Student: What surface does the binder cover? The target is the 30 kDa subunit domain-containing protein of NADH:ubiquinone oxidoreductase from Candidatus Thorarchaeota.

Target sequence: MSPSTLAKHVIDRHPDVSAKEPEGNRIELIVPAERVRDVVGMISELVPDALPESLFGVDLGNDRYEVMYFFWSHSNLMLCQLRVTLEGASPEVDSVWDIFPGMEWHERETHEMFGIGFKGNPDLRLLLLPDELDGKYPLRKSFKTDRSRLAESGLAETRPTSKESETSG

Starting binder, 74 residues: DLAEKFRYLSEIILQRFREDPIFDDPRIASEKFVSFVGHFAKTNGLPPPDDEDYSGLSIEELERLAERIAERLQ

Computed backbone of the complex, before any changes:
């Protein structure tokens, strides 16, 4: 499987997907939000050794977001990137955890940092963040740092350590 | 300030890692912290993290990595 051949198969089946010209062994597919499960399903079938390398969110401003999926195939020496643009105050896309189980935690991370929904993910609870940041989406451009939230959680009121008052010699 | 935001979030995340047994495994802790750095870099238009192998770092080593990254952002 080559990048150009993969892109051709996907676009033939889903003409609302487009592709950038391949750069060596790398292909980027521009995928409408409603097509994400369809395209990810095709990758799992056409590239049997595909690994869910990563998933990243981007806040573009003005209630616009991107989700970027990266799939690696060692046998084809190929990196496949999907770029998905989401709009609105409640951006969301269907989960692909059941196609690639390794995406489940990637989706949790992306959700907690940006507030991007993944419909069908069984457990979108916090992974990296403490409870006081639940629903605050700290990688959004609108997020403001506030050390008082750490104090309310019982963490340190000062910068270096949250355990100053609990330290026993 | 971009460096200050990174320091703030890194401190919160690594403190959370100290409190949750799933992050007692340094491979998981390293993988997830580097993933956070990746998110931070992408959404702020920064280059991806270095190609160095960051697998298996202790939380203390991740704290030092976070400060090195924050210094580069200043």

Tutor: The binder's first helix lies along target loops around Leu128, Pro138 and Phe143. Its second crosses a target helix bearing Glu109 and Met113 and reaches the strand containing Phe56. Every structure and binding outcome here is computed, and none is measured.

Student: The first round mutates the binder with Lys5→Ser and Ile13→Leu. Lys5 hydrogen-bonds to the target backbone at Pro138 and Arg140, and Ile13 rests on target Leu129. Does binding drop?

Tutor: Yes, it is predicted to drop, so the start remains the current lead. Leu13 shifts to target Met113 and Leu128, while Ser5 only grazes Thr145. Serine is probably too short to replace lysine's backbone bonds.

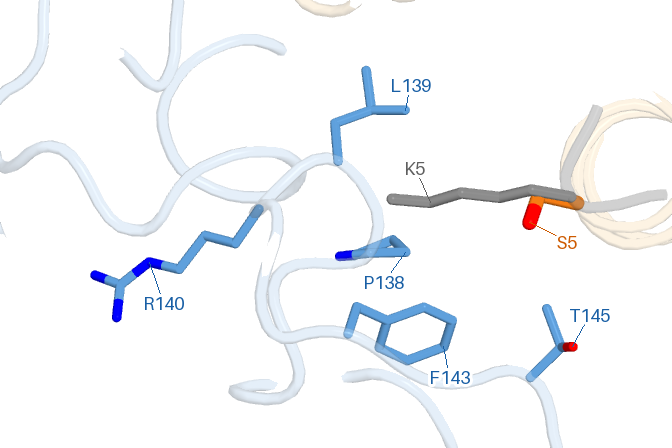
Lys5→Ser near target Pro138 and Arg140, with the old side chain gray, the new one orange and target residues blue. Only one of the repeated predictions is pictured each time, with dashes for its possible hydrogen bonds; some don't hold up in repeat predictions, and the text doesn't count them.

Student: Next come Glu11→Leu and Ile13→Phe. Glu11 forms salt bridges with target Arg147 and Arg159, and Ile13 meets Leu129. Is this variant preferred?

Tutor: No, the current lead is predicted to bind far better. Phe13 reaches target Met113, Leu128 and Leu129, but Leu11 makes only glancing contacts. Losing the salt bridges may contribute, as may the ring's bulk.

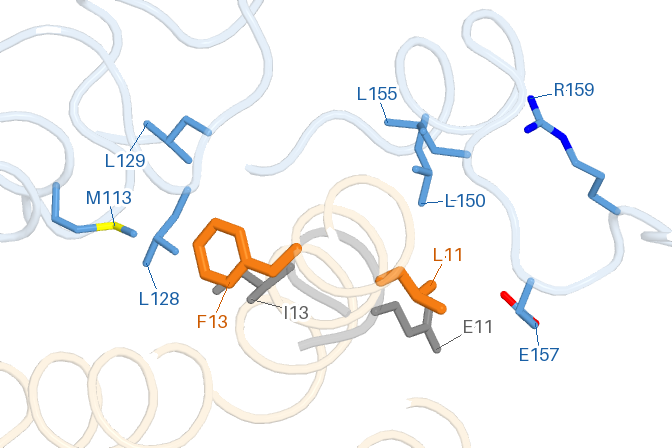
Ile13→Phe and Glu11→Leu with target Met113, Leu128, Leu129 and Arg159.

Student: What about His39→Ser, Lys42→Leu, Ser55→Arg and Arg68→Glu? His39 bonds to the target's Gly57 backbone amid Phe56, Thr110, Phe114 and Leu139. Lys42 lies on target Phe56 and Met68, and the other two have no lasting contact.

Tutor: Probably stronger engagement, and all four carry forward into the current lead. Ser39 keeps the Gly57 bond and Phe114 contact, Leu42 adds target Val58, and Arg55 pairs with target Glu53. Glu68 makes no lasting contact. Leucine plausibly suits that nonpolar strand patch better than lysine, but no mutation can take sole credit.

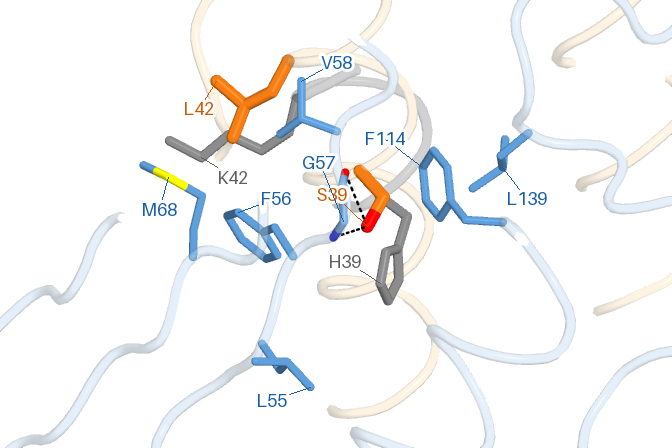
His39→Ser and Lys42→Leu with target Phe56, Gly57, Val58 and Phe114.

Student: Take Glu4→Lys, Leu9→Val, Arg16→Phe and Glu31→Thr. In the current lead, Glu4 pairs with target Arg147, Leu9 covers Pro138 and Leu139, Arg16 bonds to the backbone of Leu127 and Leu129, and Glu31 meets His106. Does binding fall?

Tutor: Yes, the predicted fall is steep. Lys4 loses the salt bridge, Val9 trades target Pro138 for Met113, and Thr31 only brushes the surface. Phe16 lies against target Leu127 and Leu128, but its ring cannot supply arginine's hydrogen bonds, a likely cost.

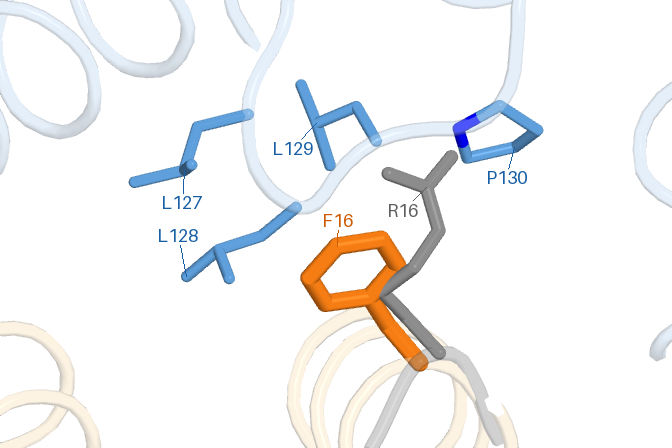
Arg16→Phe beside target Leu127, Leu128 and Leu129.

Student: Would Glu4→Leu with Arg16→Trp be preferred? Again the old residues hold target Arg147 and the Leu127 and Leu129 backbone.

Tutor: No, the current lead is expected to bind much better. Trp16 keeps the bond to target Leu127 but loses Leu129, and Leu4 hardly reaches Arg147. Bulk seems a poor substitute for these polar links, though both positions change together.

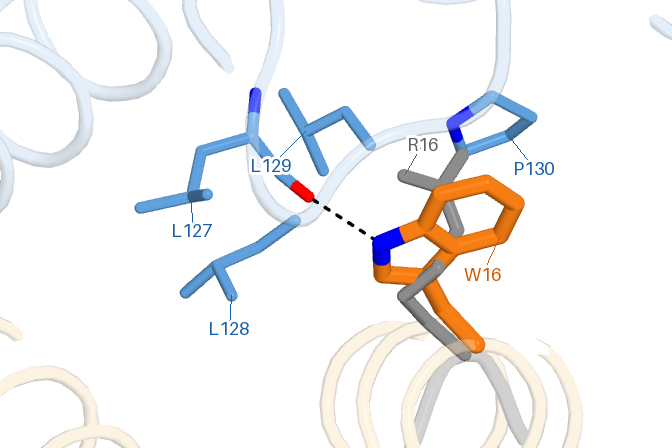
Arg16→Trp with target Leu127 through Pro130.

Student: Predict the effect of Leu9→Asn, Ile12→Phe, Ile13→Thr and Leu42→Ala. In order, they now touch target Pro138 and Leu139; Pro130; Met113 and Leu128; and Phe56, Val58 and Met68.

Tutor: Probably much weaker engagement, with the binder shifting position. Phe12 spreads across target Met113, Leu129, Pro130, Leu133 and Pro138. However, Asn9 puts a polar amide against nonpolar partners, Thr13 nearly loses contact, and Ala42 keeps only Val58. The ring apparently cannot offset the lost hydrophobic fit.

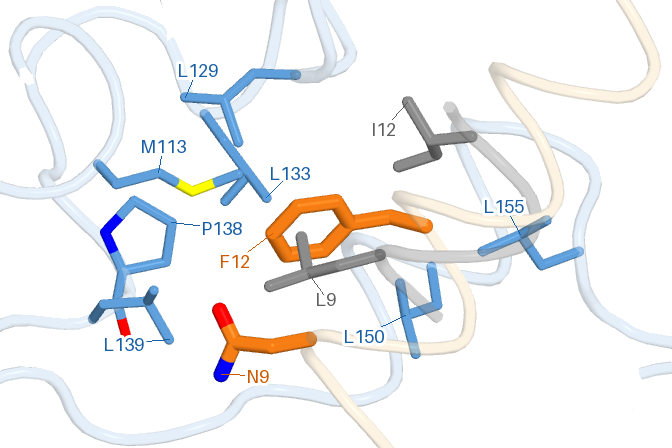
Ile12→Phe and Leu9→Asn among target Met113, Leu133, Pro138 and Leu139.

Student: Now Glu4→Val, Leu9→Ile, Phe17→Leu and Ile28→Leu. The first two contact target Arg147 and the Pro138–Leu139 pair, while the others skim Leu128 and Trp105. Does binding drop?

Tutor: No, it is predicted to hold steady, and the current lead stays. Ile9 keeps both partners, Val4 meets target Thr145 and Asp146, Leu17 remains marginal, and Leu28 settles on Trp105. Glu4's salt bridge looks dispensable here, which casts more suspicion on the earlier Arg16 mutations.

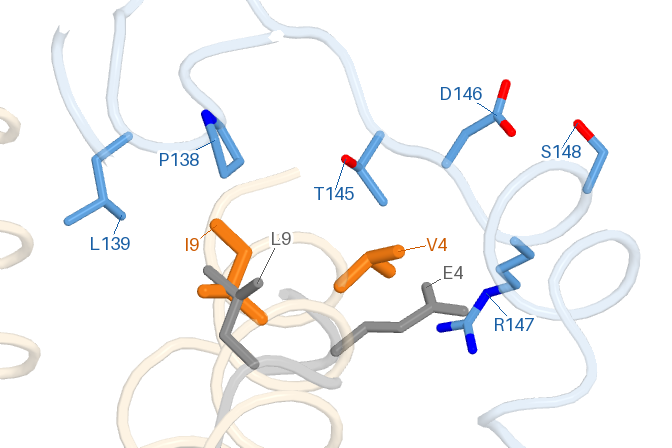
Glu4→Val and Leu9→Ile with target Pro138, Leu139, Thr145 and Arg147.

Student: Is Pro48→Lys with Asp51→Ser preferred? Pro48 grazes target Phe56, and Asp51 sits near the similarly negative Glu53.

Tutor: No, neither design is predicted to bind better. Lys48 lies across target Phe56 and Phe70, and Ser51 removes the like charge, but binder Arg55 loses its salt bridge. These effects may cancel.

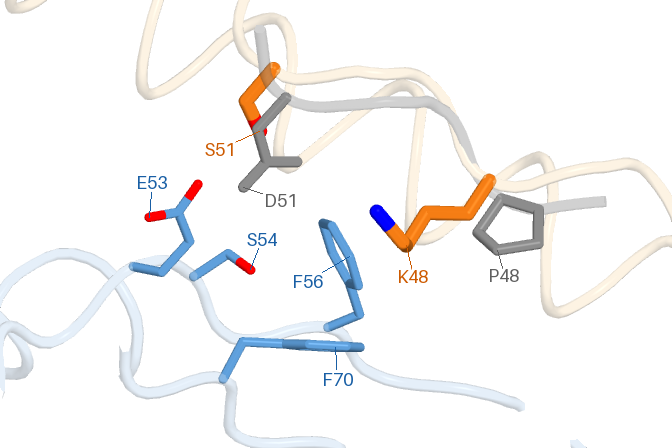
Asp51→Ser and Pro48→Lys near target Glu53, Phe56 and Phe70.

Student: What follows from Glu31→Arg and Phe36→Tyr? Glu31 leans on target His106, while Phe36 touches Leu139 and makes a backbone hydrogen bond with Glu109.

Tutor: Probably no change in engagement. Both replacements keep those contacts, suggesting that charge matters little at binder position 31 and that 36 has room for a hydroxyl.

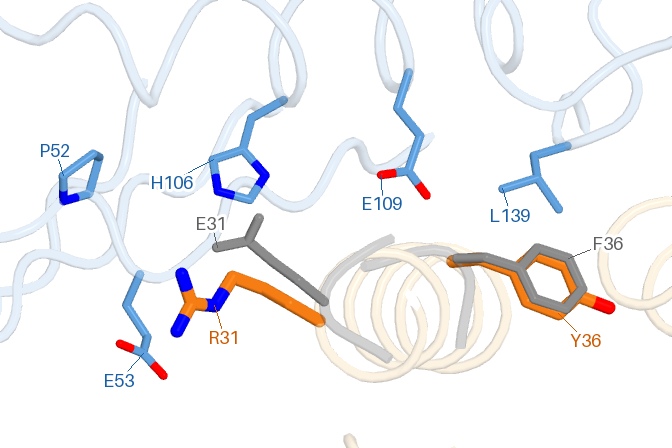
Glu31→Arg and Phe36→Tyr with target His106, Glu109 and Leu139.

Student: Consider Tyr8→Glu, Leu9→Phe, Phe36→Gln and Leu42→Tyr. Tyr8 rests on target Phe143 and Thr145, Leu9 on Pro138 and Leu139, Phe36 on Leu139, and Leu42 on Phe56, Val58 and Met68. Does binding decline?

Tutor: Yes, sharply, in the prediction. Glu8 bonds to the target's Asp146 backbone but leaves Phe143, Phe9 swaps Pro138 for Met113, and Gln36 bonds to Glu109 but leaves Leu139. Tyr42 keeps its partners. Binder Lys5 also loses both backbone bonds, so the first helix may be poorly seated.

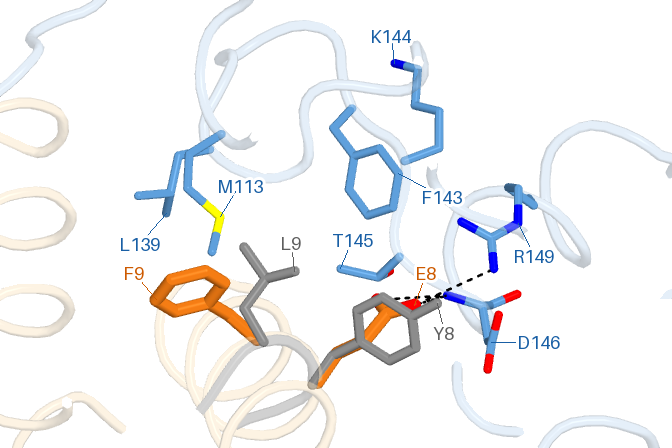
Tyr8→Glu and Leu9→Phe with target Met113, Leu139, Phe143 and Asp146.

Student: Would Lys5→Phe, Ile12→Val, Phe23→Val and Lys32→Tyr be preferred? Lys5 holds the target's Pro138 and Arg140 backbone, Ile12 touches Pro130, and Phe23 covers Leu127 and Leu128. Lys32 bonds to target His106 and pairs with Glu109.

Tutor: No, the current lead is predicted to bind better. Val12 keeps target Pro130, Val23 moves to Trp105, and Phe5 meets Phe143 and Lys144. Tyr32 spreads from target Trp105 to Leu128. Both rings give up the lysines' polar bonds, which broader contact apparently cannot repay.

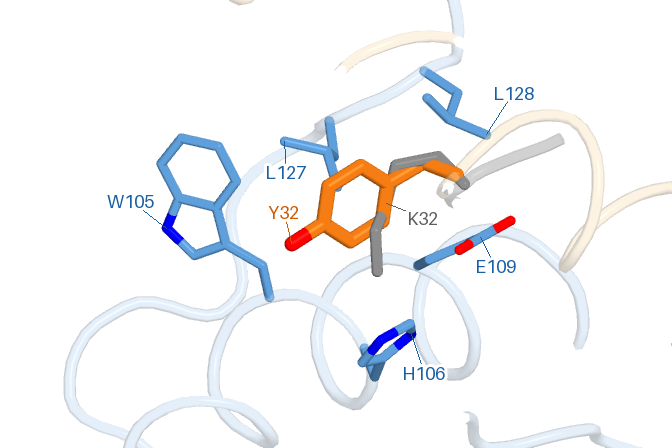
Lys32→Tyr with target Trp105, His106, Glu109 and Leu128.

Student: Predict the consequence of Lys5→Arg, Tyr8→Phe, Phe36→Tyr and Phe40→Met. Lys5 bonds to the target's loop backbone, Tyr8 covers Phe143 and Thr145, and both phenylalanines touch Leu139.

Tutor: Engagement probably stays about the same. Arg5 bonds to the target backbone at Arg140 and Phe143, Phe8 adds Leu150, Leu155 and Ala156, and Tyr36 and Met40 keep Leu139. Each preserves its predecessor's chemistry, including a long hydrogen-bond donor at 5, which likely explains the tolerance.

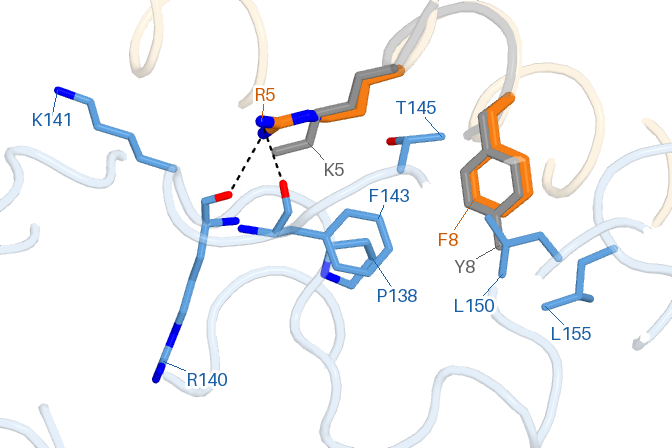
Lys5→Arg and Tyr8→Phe with target Arg140, Phe143, Thr145 and Leu150.

Student: Next are Ile22→Asp and Ser35→Gly. Ile22 touches target Trp105, and Ser35 lightly brushes several residues, including Phe56 and Glu109. Does binding drop?

Tutor: No, it is expected to hold. Asp22 still meets target Trp105, and Gly35 still skims Phe56 and Glu109. Neither original side chain seems essential.

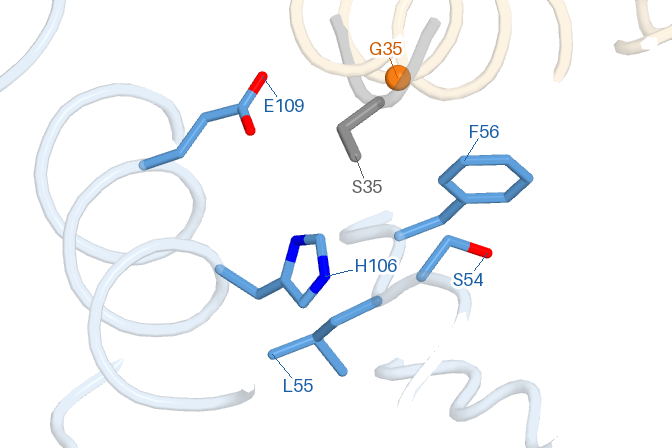
Ser35→Gly near target Phe56, His106 and Glu109.

Student: Is Lys5→Tyr, Tyr8→Arg, Ile13→Asp and Phe17→Gln preferred? The first two hold the target loop from Pro138 to Thr145, Ile13 meets Met113 and Leu128, and Phe17 grazes Leu128.

Tutor: No, predicted binding is far better for the current lead. The variant finds no reliable placement, so its contacts cannot be read. Removing lysine's amine and putting a charge against the target's nonpolar Met113 and Leu128 are plausible causes.

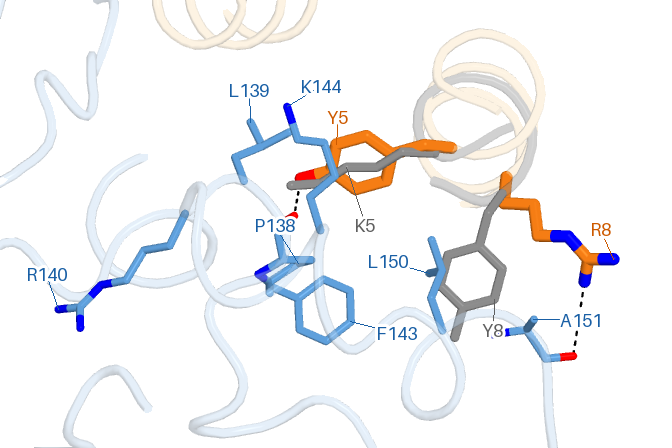
Lys5→Tyr and Tyr8→Arg with target Pro138, Arg140 and Phe143.

Student: What about Tyr8→Ala, Leu9→Gln, Leu42→Ala and Arg55→Val? Tyr8 covers target Phe143, Leu9 covers Pro138 and Leu139, Leu42 sits on the Phe56 strand, and Arg55 pairs with Glu53.

Tutor: Probably far weaker engagement, and the binder's position is too uncertain to assign contacts. Stripping hydrophobic surface from both helices at once may leave too little to seat it.

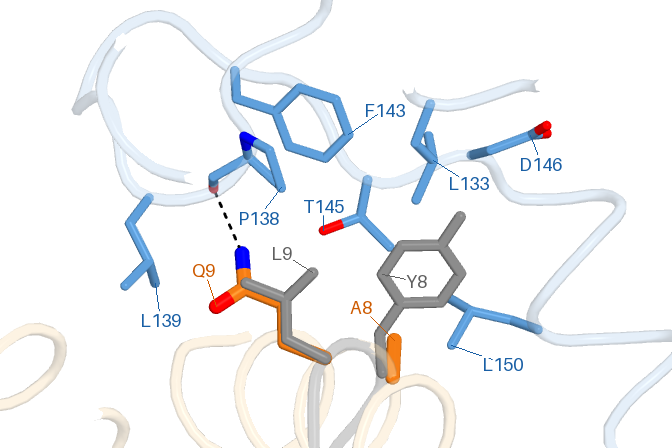
Tyr8→Ala and Leu9→Gln with target Pro138, Leu139 and Phe143.

Student: Judge Tyr8→Thr with Asp51→Gly. Tyr8 lies on target Phe143 and Thr145, and Asp51 is near Glu53. Does binding fall?

Tutor: No, it is predicted to stay level. Thr8 hydrogen-bonds to target Arg147, and binder Glu11 gains a salt bridge there, perhaps compensating for the lost ring. Gly51 has no lasting contact, so removing that negative charge again brings no evident gain.

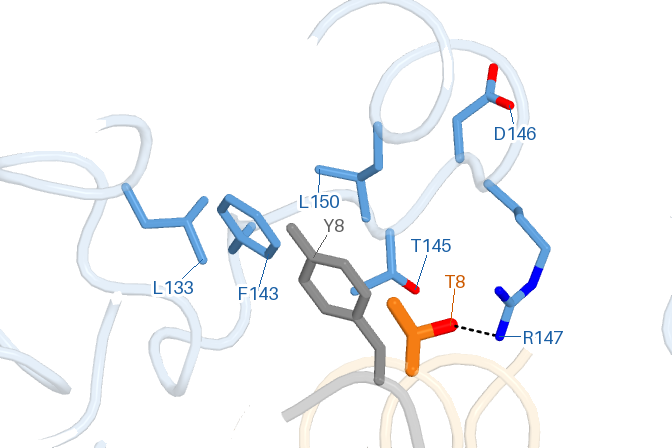
Tyr8→Thr with target Phe143, Thr145 and Arg147.

Student: Would Ser35→Ala with Asp51→Phe be preferred? Ser35 only brushes target Phe56 and its surroundings, and Asp51 sits close to Glu53.

Tutor: Yes, it is predicted to bind better, and both mutations are kept. Ala35 rests against target Phe56, and Phe51 covers Glu53, Ser54, Phe56 and Phe70. Since variants with serine or glycine at 51 gain nothing, aromatic packing is a likelier reason than charge removal, though Ala35 may share the credit.

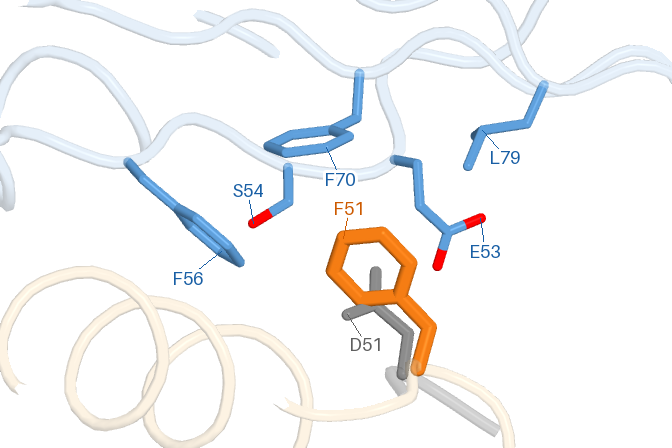
Asp51→Phe with target Glu53, Ser54, Phe56 and Phe70.

Student: Which design is best overall?

Tutor: That last one, which combines Ser35→Ala, His39→Ser, Lys42→Leu, Asp51→Phe, Ser55→Arg and Arg68→Glu. It is predicted to bind far better than the start, with a confidently modelled interface.

Final binder: DLAEKFRYLSEIILQRFREDPIFDDPRIASEKFVAFVGSFALTNGLPPPDFEDYRGLSIEELERLAEEIAERLQ

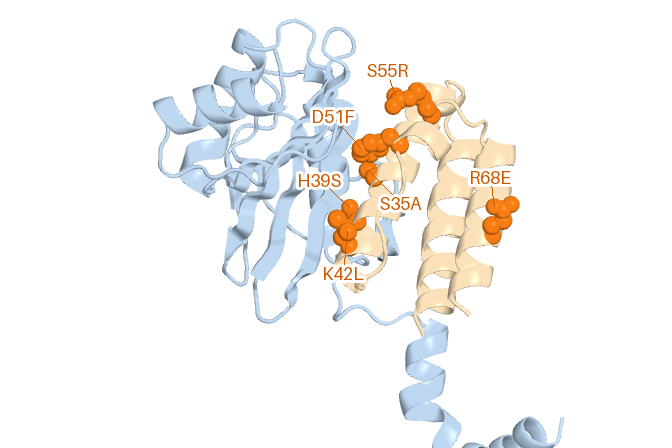
The whole final complex, with the target pale blue, the binder pale orange and side chains that differ from the start as orange spheres.

Student: What does this target want from a binder?

Tutor: The predictions favor nonpolar cover around target Phe56, here from binder Ala35, Leu42 and Phe51, with Ser39 and Thr43 bonding to the strand's backbone. On the first helix, they favor leucine or isoleucine at 9 against target Pro138 and Leu139, and retaining Ile12 and Ile13 by Pro130, Met113 and Leu128. Binder positions 36 and 40 suit large, mostly nonpolar side chains against target Leu139.

They also favor long, positive hydrogen-bond donors: lysine or arginine at binder position 5 and Arg16 for the target's loop backbones, and Lys32 for its Glu109. Binder positions 4, 22 and 31 look more forgiving, and 8 accepts a ring or threonine.

Avoid replacing those donors with rings, putting polar residues at 9 or 13, or trimming Leu42 to alanine. These cautions are inferences, since each such mutation appears alongside others.